# Nanobody replacements against the KIN-14H calponin-homology domain

The target was the calponin-homology (CH) domain of kinesin-like protein KIN-14H from Arabidopsis thaliana.

Target sequence: DLRRYEAARWVRNTLGVVGGRDLPADPSEEDFRIALRSGILLCNVLNRVKPGAVPKVVEAPNDPLVNQDGAALSAFQYFENLRNFLVFVEEMGIPTFEVSDFEKGGKSARIVECVLALKSYRE

Starting nanobody (numbered sequentially, not by an antibody scheme): EVQLVESGGGVVQPGGSLRLSCAASGFRYRTYFSYWYRQAAGIERELIAAITSGGTTLYVDSVKGRFTISRDNSENTMYLQMNSLRAEDTGLYYCARFMRIRIGGRRYLTDIWGQGTLVTVSS

Modelled complex:
């Protein structure tokens, strides 16, 4: 739990209020997964660590299917965000996660490890 | 090296059915997700269905309820069952896998594509 809170707080602090407002500071595993599964926050954080890493981040207004547990891939544009993020962090040598980690019943641990590794890479 | 081979395309009347197959051959790497694209003449390739490593499926609205993506237990073959086919479903159907591969001792995440199989729906 503490590592998930650290990861969430770092993402929020890195992106500021506008970019990070949909991620609670002390999220449950479910809230963490749901907030990050569009890939928008992850790509934006990656671009702060490595400018230009994901040149085009796909943003779609308020897709209700992305906000439902088990529906992370219903918006094809968000699928591209996660794919592009994973391609870049794999080349950085940072631990990766699977897209299935965002599905209902998935665990946040690999996502948290990836985010904290990005934090350490920056620092 | 992994290669993907599609089969099952053909000519069918409106309302008919086809089952497409996509077989992987060569060295097997962990597949993150698999998908089908289609390309009508003069149009960019569009993603129409995906399945994650965890088994979650995703479809565009135009094929929901008519098409079903699946895979066999070995995960060597992926399928697209297409029912209630319409003239606008005509096109070249590609399968793809997003997977980790190893080149020269270094790991990469990339899409591996098949060659395509043609589906023609005509009265």
């Amino acid at each position: 739990d503490l590592r998930r809170y650290e990861a969430a707080r770092w993402v929020r602090n890195t992106l500021g209020v506008v970019g990070g407002r949909d991620l609670p500071a002390d999220p449950s595993e479910e809230d963490f997964r749901i907030a990050l599964r569009s890939g928008i926050l992850l790509c934006n954080v990656l671009n702060r660590v490595k400018p230009g890493a994901v040149p085009k981040v796909v943003e779609a207004p308020n897709d209700p299917l992305v906000n439902q547990d088990g529906a992370a891939l219903s918006a094809f544009q968000y699928f591209e965000n996660l794919r592009n993020f994973l391609v870049f962090v794999e080349e950085m040598g940072i631990p990766t996660f699977e897209v299935s980690d965002f599905e209902k019943g998935g665990k946040s641990a690999r996502i948290v490890e990836c985010v904290l590794a990005l934090k350490s890479y920056r620092e | 090296e992994v290669q993907l081979v599609e089969s099952g395309g053909g000519v069918v009347q409106p309302g008919g059915s086809l089952r497409l197959s996509c077989a992987a051959s060569g060295f097997r790497y962990r597949t993150y997700f698999s998908y089908w694209y289609r390309q009508a003449a003069g149009i960019e390739r569009e993603l129409i269905a995906a399945i994650t490593s965890g088994g979650t499926t995703l479809y565009v609205d135009s094929v929901k309820g008519r098409f079903t993506i699946s895979r066999d237990n070995s995960e060597n073959t992926m399928y697209l069952q297409m029912n209630s086919l319409r003239a606008e479903d005509t096109g070249l159907y590609y399968c793809a896998r997003f997977m980790r591969i190893r080149i020269g001792g270094r790991r990469y995440l990339t899409d591996i594509w098949g060659q395509g199989t043609l589906v023609t729906v005509s009265s």

All structures and effects on binding below are a prediction model's presumably reasonable guesses, and none was measured.

## Tyr108Asn and Leu109Ile

In the binder's CDR3, Tyr108 grazed the target's Glu90 and Glu91, while Leu109 rested on Leu86, Val87 and Glu90 of a target helix. The mutant with Asn108 and Ile109 was predicted to bind more weakly, so the starting design remained the baseline. The model could not place it reliably. Isoleucine's branch near the backbone may have fitted the helix poorly, but the two replacements could not be judged separately.

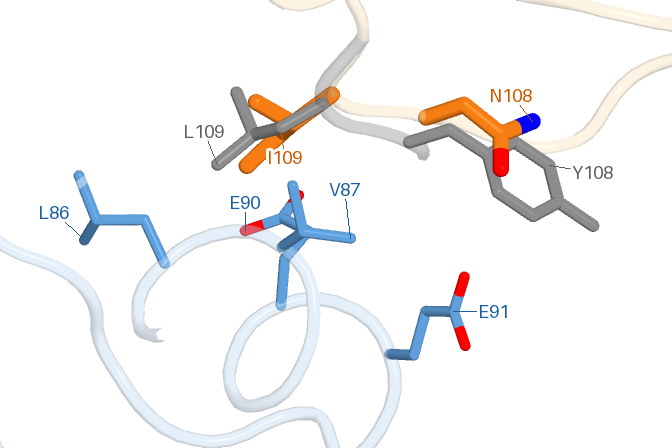
Leu109Ile and Tyr108Asn overlaid on the baseline pose, with old side chains gray, new ones orange, and target Leu86, Val87, Glu90 and Glu91 blue. These views use one predicted model apiece and draw its polar contacts as dashes; the text follows the consensus of the predictions, so the two can differ.

## Tyr32Leu

Leucine replaced CDR1 Tyr32, which lay against the target's Glu98. Predicted binding was essentially unchanged, and the baseline was kept. Leu32 gave up that contact and only brushed target Leu86, suggesting that the tyrosine's packing contributed little.

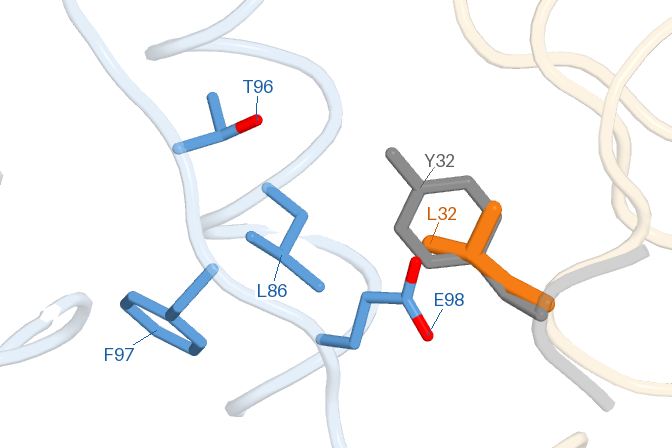
Tyr32Leu beside target Leu86, Thr96, Phe97 and Glu98.

## Tyr32Ala, Phe98Gly and Arg106Ile

This mutant altered the binder's Tyr32, next to target Glu98, and two CDR3 residues: Phe98, which covered target Arg83, Leu86 and Val87, and Arg106, which just reached target Glu91. The predicted loss was large, and the mutant was dropped. No dependable pose emerged. Removing the Phe98 ring plausibly left a hole against the helix and loosened CDR3, though the other replacements may have contributed.

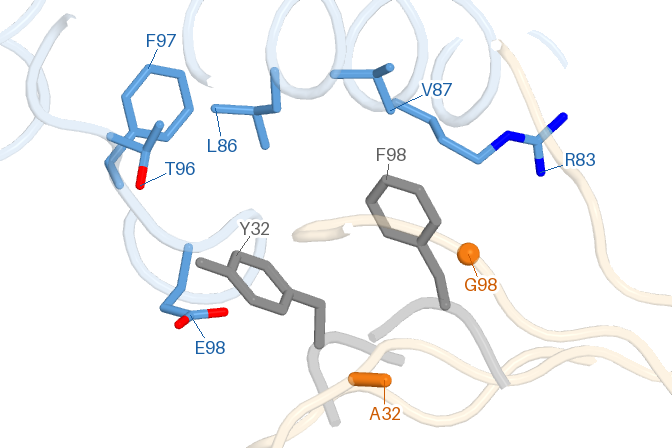
Tyr32Ala and Phe98Gly with target Arg83, Leu86, Val87, Thr96, Phe97 and Glu98.

## Phe33Leu, Ser53Asp and Leu109Met

One residue changed in each CDR. Phe33 had contacted target Phe79, Arg83 and Val99, Ser53 had hydrogen-bonded to target Glu98 and Ser100, and Leu109 had lain on target Leu86, Val87 and Glu90. The combination was computed to be favorable and became the baseline.

Leu33 kept the contacts with Phe79 and Val99, and Met109 those with Leu86 and Glu90. Asp53 pressed against Ser100 and hydrogen-bonded to both its side chain and its backbone, despite lying near the like-charged Glu98. The binder's Thr52, Arg100 and Tyr108 gained packing against target Val99, Glu90 and Glu91, respectively. The backbone bond may have helped seat CDR2, but this mutant alone could not show which replacement mattered.

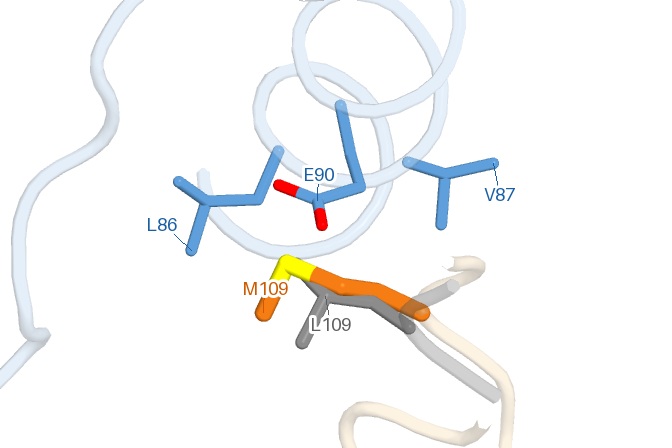
Leu109Met with target Leu86, Val87 and Glu90.

## Ala50Phe, Thr56Val and Arg100Phe

In CDR2, Ala50 touched target Phe76, and Thr56 hydrogen-bonded to target Glu103. In CDR3, Arg100 lay along target Glu90, forming a salt bridge with it and a hydrogen bond with target Thr96. With all three replaced, the binder was predicted to bind far more weakly, and the baseline stood.

Val56 touched Glu103 without a hydrogen bond, while Phe50 and Phe100 scarcely reached target Ala75 and Glu90, respectively. Binder Thr52 lost target Val99, and binder Asp61 came near the like-charged target Asp69. Depriving two glutamates of polar partners was a likely cost, and position 50 may have lacked room for a ring.

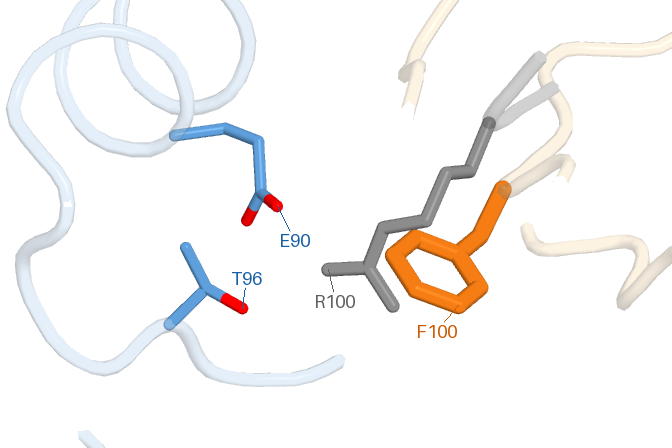
Arg100Phe with target Glu90 and Thr96.

## Gly54His, Arg100Asn and Asp111Tyr

CDR2 Gly54 lightly touched target Ser100 and Glu103. In CDR3, Arg100 engaged target Glu90 and Thr96, and Asp111 formed a salt bridge with target Arg83. The predicted effect of replacing all three was strongly negative, and none was kept. The mutant's position on the target was uncertain. It lacked the charges for two salt bridges, a reasonable explanation, although added bulk at position 54 could also have mattered.

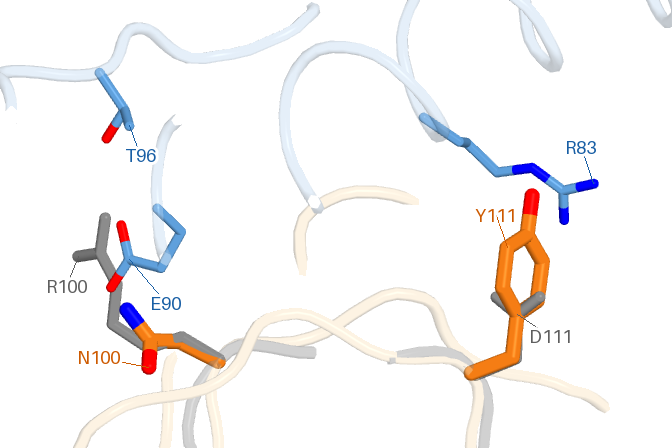
Arg100Asn and Asp111Tyr overlaid on the baseline pose, with target Arg83, Glu90 and Thr96.

## Arg100Tyr

The binder's Arg100, partner to target Glu90 and Thr96, was changed alone to tyrosine. The result was a predicted loss, so arginine stayed. Tyr100 still lay against Glu90 and hydrogen-bonded to Thr96, but the salt bridge was gone. Elsewhere, binder Ala50 gained contact with target Phe79, and binder Tyr108 lost its packing against target Glu91. The missing positive charge was the likeliest cause.

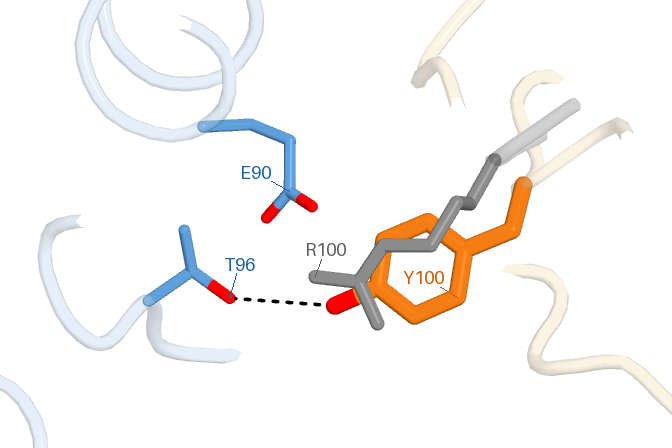
Arg100Tyr with target Glu90 and Thr96.

## Gly54Tyr and Phe98Val

A ring was added at the binder's Gly54, near target Ser100 and Glu103, and removed at its Phe98, over target Arg83, Leu86 and Val87. By the model, this mutant was much less likely to bind, and it was set aside. There was no trustworthy pose to inspect. Tyrosine may have crowded CDR2, valine may have been too short to cover the helix, or both.

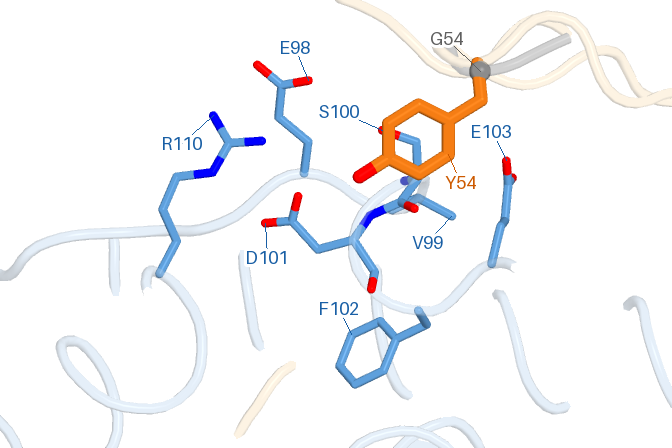
Gly54Tyr overlaid on the baseline pose, with target Glu98 through Glu103 and Arg110.

## Leu58His

Histidine replaced CDR2 Leu58, which sat on a helical patch formed by target Ala75, Phe76 and Phe79. The mutant was predicted to bind much more tightly and became the baseline.

His58 touched the same residues. Binder Ala50 gained contact with Phe79, and binder Asp53 added a hydrogen bond to the backbone of target Val99, while binder Arg30 lost its packing against target Glu98. A flat ring may have fitted the two phenylalanines better than a branched chain, letting CDR2 settle against the target.

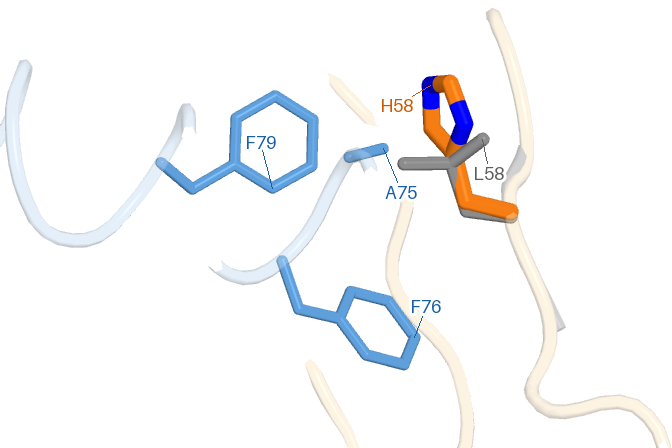
Leu58His with target Ala75, Phe76 and Phe79.

## Tyr32Phe

This replacement removed the hydroxyl from the binder's Tyr32, beside target Glu98. The computed effect was neutral, and tyrosine was retained. Phe32 held the same contact, and binder Met109 picked up target Val87. The hydroxyl appeared dispensable, in keeping with the earlier tolerance of leucine.

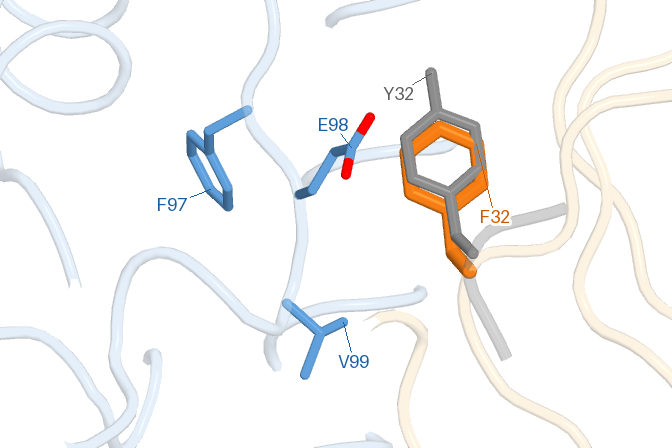
Tyr32Phe with target Phe97, Glu98 and Val99.

## Gly54Lys

The binder's Gly54, at the edge of target Ser100 and Glu103, became lysine. This was computed to be highly unfavorable and was not carried forward. Lys54 leaned on Ser100 but made no salt bridge with Glu103. Binder Thr52 lost its contacts with target Phe79 and Val99, and binder Asp53 lost its bond to the Val99 backbone. A side chain here seemed to displace its neighbors, through bulk or by restricting the loop's backbone.

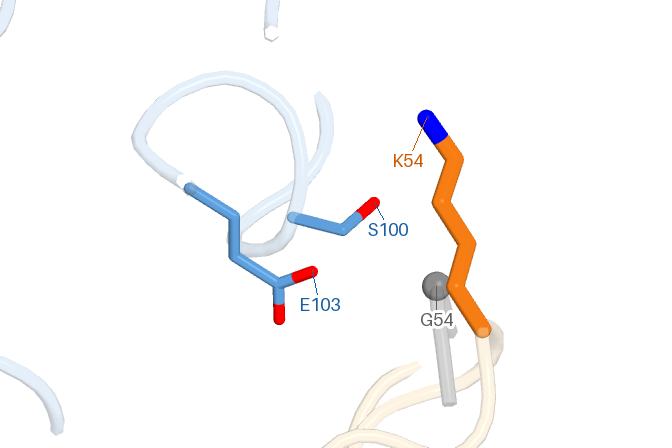
Gly54Lys with target Ser100 and Glu103.

## His58Met

Methionine took the place of the binder's His58 on target Ala75, Phe76 and Phe79. A large predicted loss followed, so the baseline kept histidine. Met58 reached the same patch, but binder Ala50 lost Phe79, while binder Arg30 and Arg107 gained packing against target Glu98 and Glu90, respectively. The contacts alone did not explain so large an effect. Since leucine also fell well short of histidine, ring shape or polarity probably mattered more than hydrophobicity.

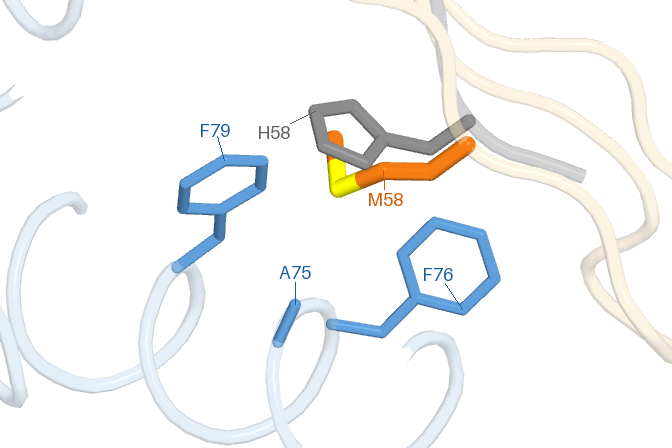
His58Met with target Ala75, Phe76 and Phe79.

## Tyr32Leu and Gly54Asn

Leucine replaced the binder's Tyr32, against target Glu98, and asparagine its Gly54, near target Ser100 and Glu103. The pair was predicted to bind more weakly and was discarded.

Leu32 only skimmed target Leu86, Phe97 and Glu98. Asn54 contacted Ser100 and hydrogen-bonded to Glu103, and binder Met109 gained target Val87. However, binder Thr52 lost target Val99, and binder Asp53 lost its bonds to the target backbone. Because Tyr32Leu had been neutral on an earlier baseline, Asn54 was the likelier cause, its new bond apparently worth less than those it disturbed.

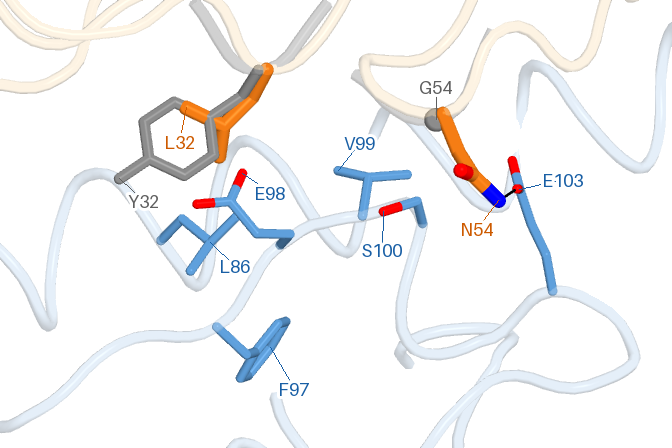
Tyr32Leu and Gly54Asn with target Leu86, Phe97 through Ser100, and Glu103.

## Asp53Asn and Phe98Glu

This mutant removed a charge at the binder's Asp53, bonded to target Val99 and Ser100, and added one at its Phe98, on target Arg83, Leu86 and Val87. The model rated it far less likely to bind, leaving the baseline unchanged. It could not be positioned with confidence. Burying a carboxylate against Leu86 and Val87 was probably costly even with Arg83 nearby, but the share due to Asn53 was unknown.

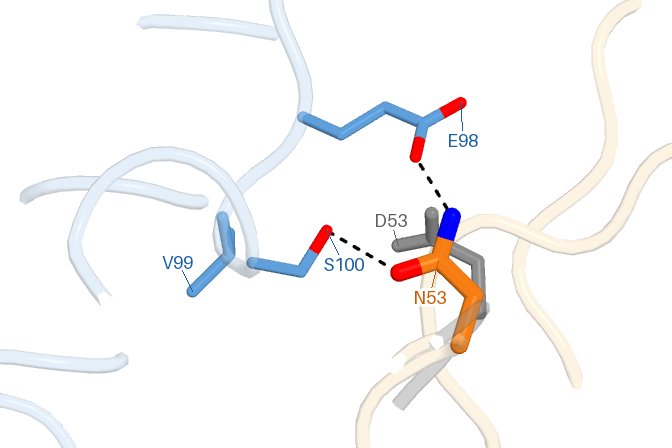
Asp53Asn with target Glu98, Val99 and Ser100.

## Arg100Lys

Lysine replaced the binder's Arg100, which was salt-bridged to target Glu90 and hydrogen-bonded to target Thr96. Predicted binding stayed about level, and arginine remained. Lys100 preserved both interactions and lay against Glu90, though binder Tyr108 lost its packing with target Glu91. Set beside the tyrosine mutant, this suggested that positive charge mattered more than exact shape.

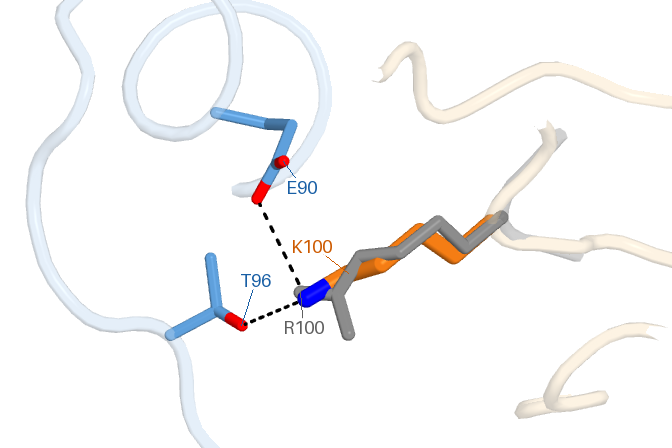
Arg100Lys with target Glu90 and Thr96.

## Asp53Ser

The binder's Asp53 was returned to serine. It had sat near target Glu98, hydrogen-bonding to the target's Ser100 side chain and the backbone of Val99 and Ser100. The predicted effect was sharply negative, so aspartate stayed.

Ser53 hydrogen-bonded to Glu98 and Ser100 but not to the backbone. Binder Thr52 lost target Val99, while binder Arg107 gained packing against target Glu90. Aspartate's backbone bonds apparently outweighed any repulsion from Glu98, which suggested that it had contributed to the earlier triple mutant's predicted gain.

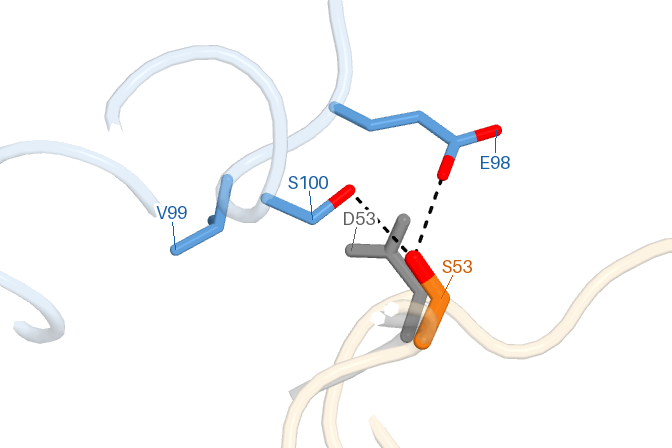
Asp53Ser with target Glu98, Val99 and Ser100.

## Arg30His and Tyr108Val

CDR1 Arg30 formed a salt bridge with target Glu98, and CDR3 Tyr108 rested against target Glu91. Replacing them with histidine and valine gave a predicted gain and a new baseline. His30 lay against Glu98 and hydrogen-bonded to it, while Val108 hardly touched target Glu90. Arg30 had been close to the like-charged target Arg110 in the starting design, so a mostly neutral histidine may have suited this spot better. Neither replacement was tried alone.

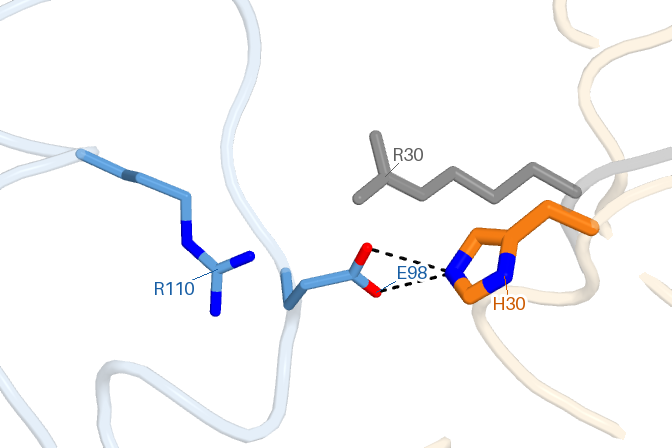
Arg30His with target Glu98 and Arg110.

## Arg30His, Phe33Leu, Ser53Asp, Leu58His, Tyr108Val and Leu109Met together

The best design carried these six replacements. It was predicted to bind far more tightly than the starting nanobody, with a confidently modelled interface.

Its sequence: EVQLVESGGGVVQPGGSLRLSCAASGFRYHTYLSYWYRQAAGIERELIAAITDGGTTHYVDSVKGRFTISRDNSENTMYLQMNSLRAEDTGLYYCARFMRIRIGGRRVMTDIWGQGTLVTVSS

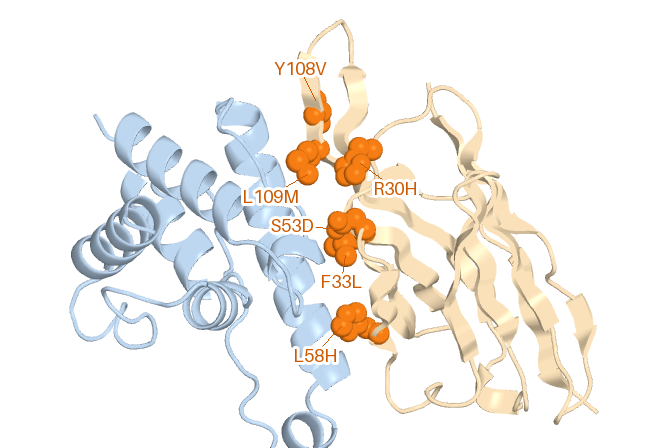
The whole complex, with the target pale blue, the binder pale orange and side chains that differ from the start as orange spheres.

## What the predictions favored

On the target's Ala75, Phe76 and Phe79 patch, the predictions favored histidine at binder position 58 over leucine or methionine, with the binder's nonpolar Leu33, Leu47, Ala50 and Val60 completing the cover. Along target Glu98 to Glu103, they favored aspartate at binder position 53 to accept backbone hydrogen bonds and glycine at 54, with Thr52 and Thr56 bonding to Glu103.

Against the target helix from Arg83 to Glu90, the preferred binders kept an aromatic Phe98, a nonpolar residue at 109, and complementary charges: Asp111 for Arg83, and Arg107 plus a positive residue at 100 for Glu90. Only the charge at 100 was examined in isolation, and arginine and lysine served about equally. Binder position 32 tolerated leucine or phenylalanine, while His30, Leu33, Val108 and Met109 were supported only in combinations.

The predictions argued against adding a side chain at binder position 54, returning to serine at 53, or removing the charge at 100. Less directly, they also disfavored small or acidic residues at 98.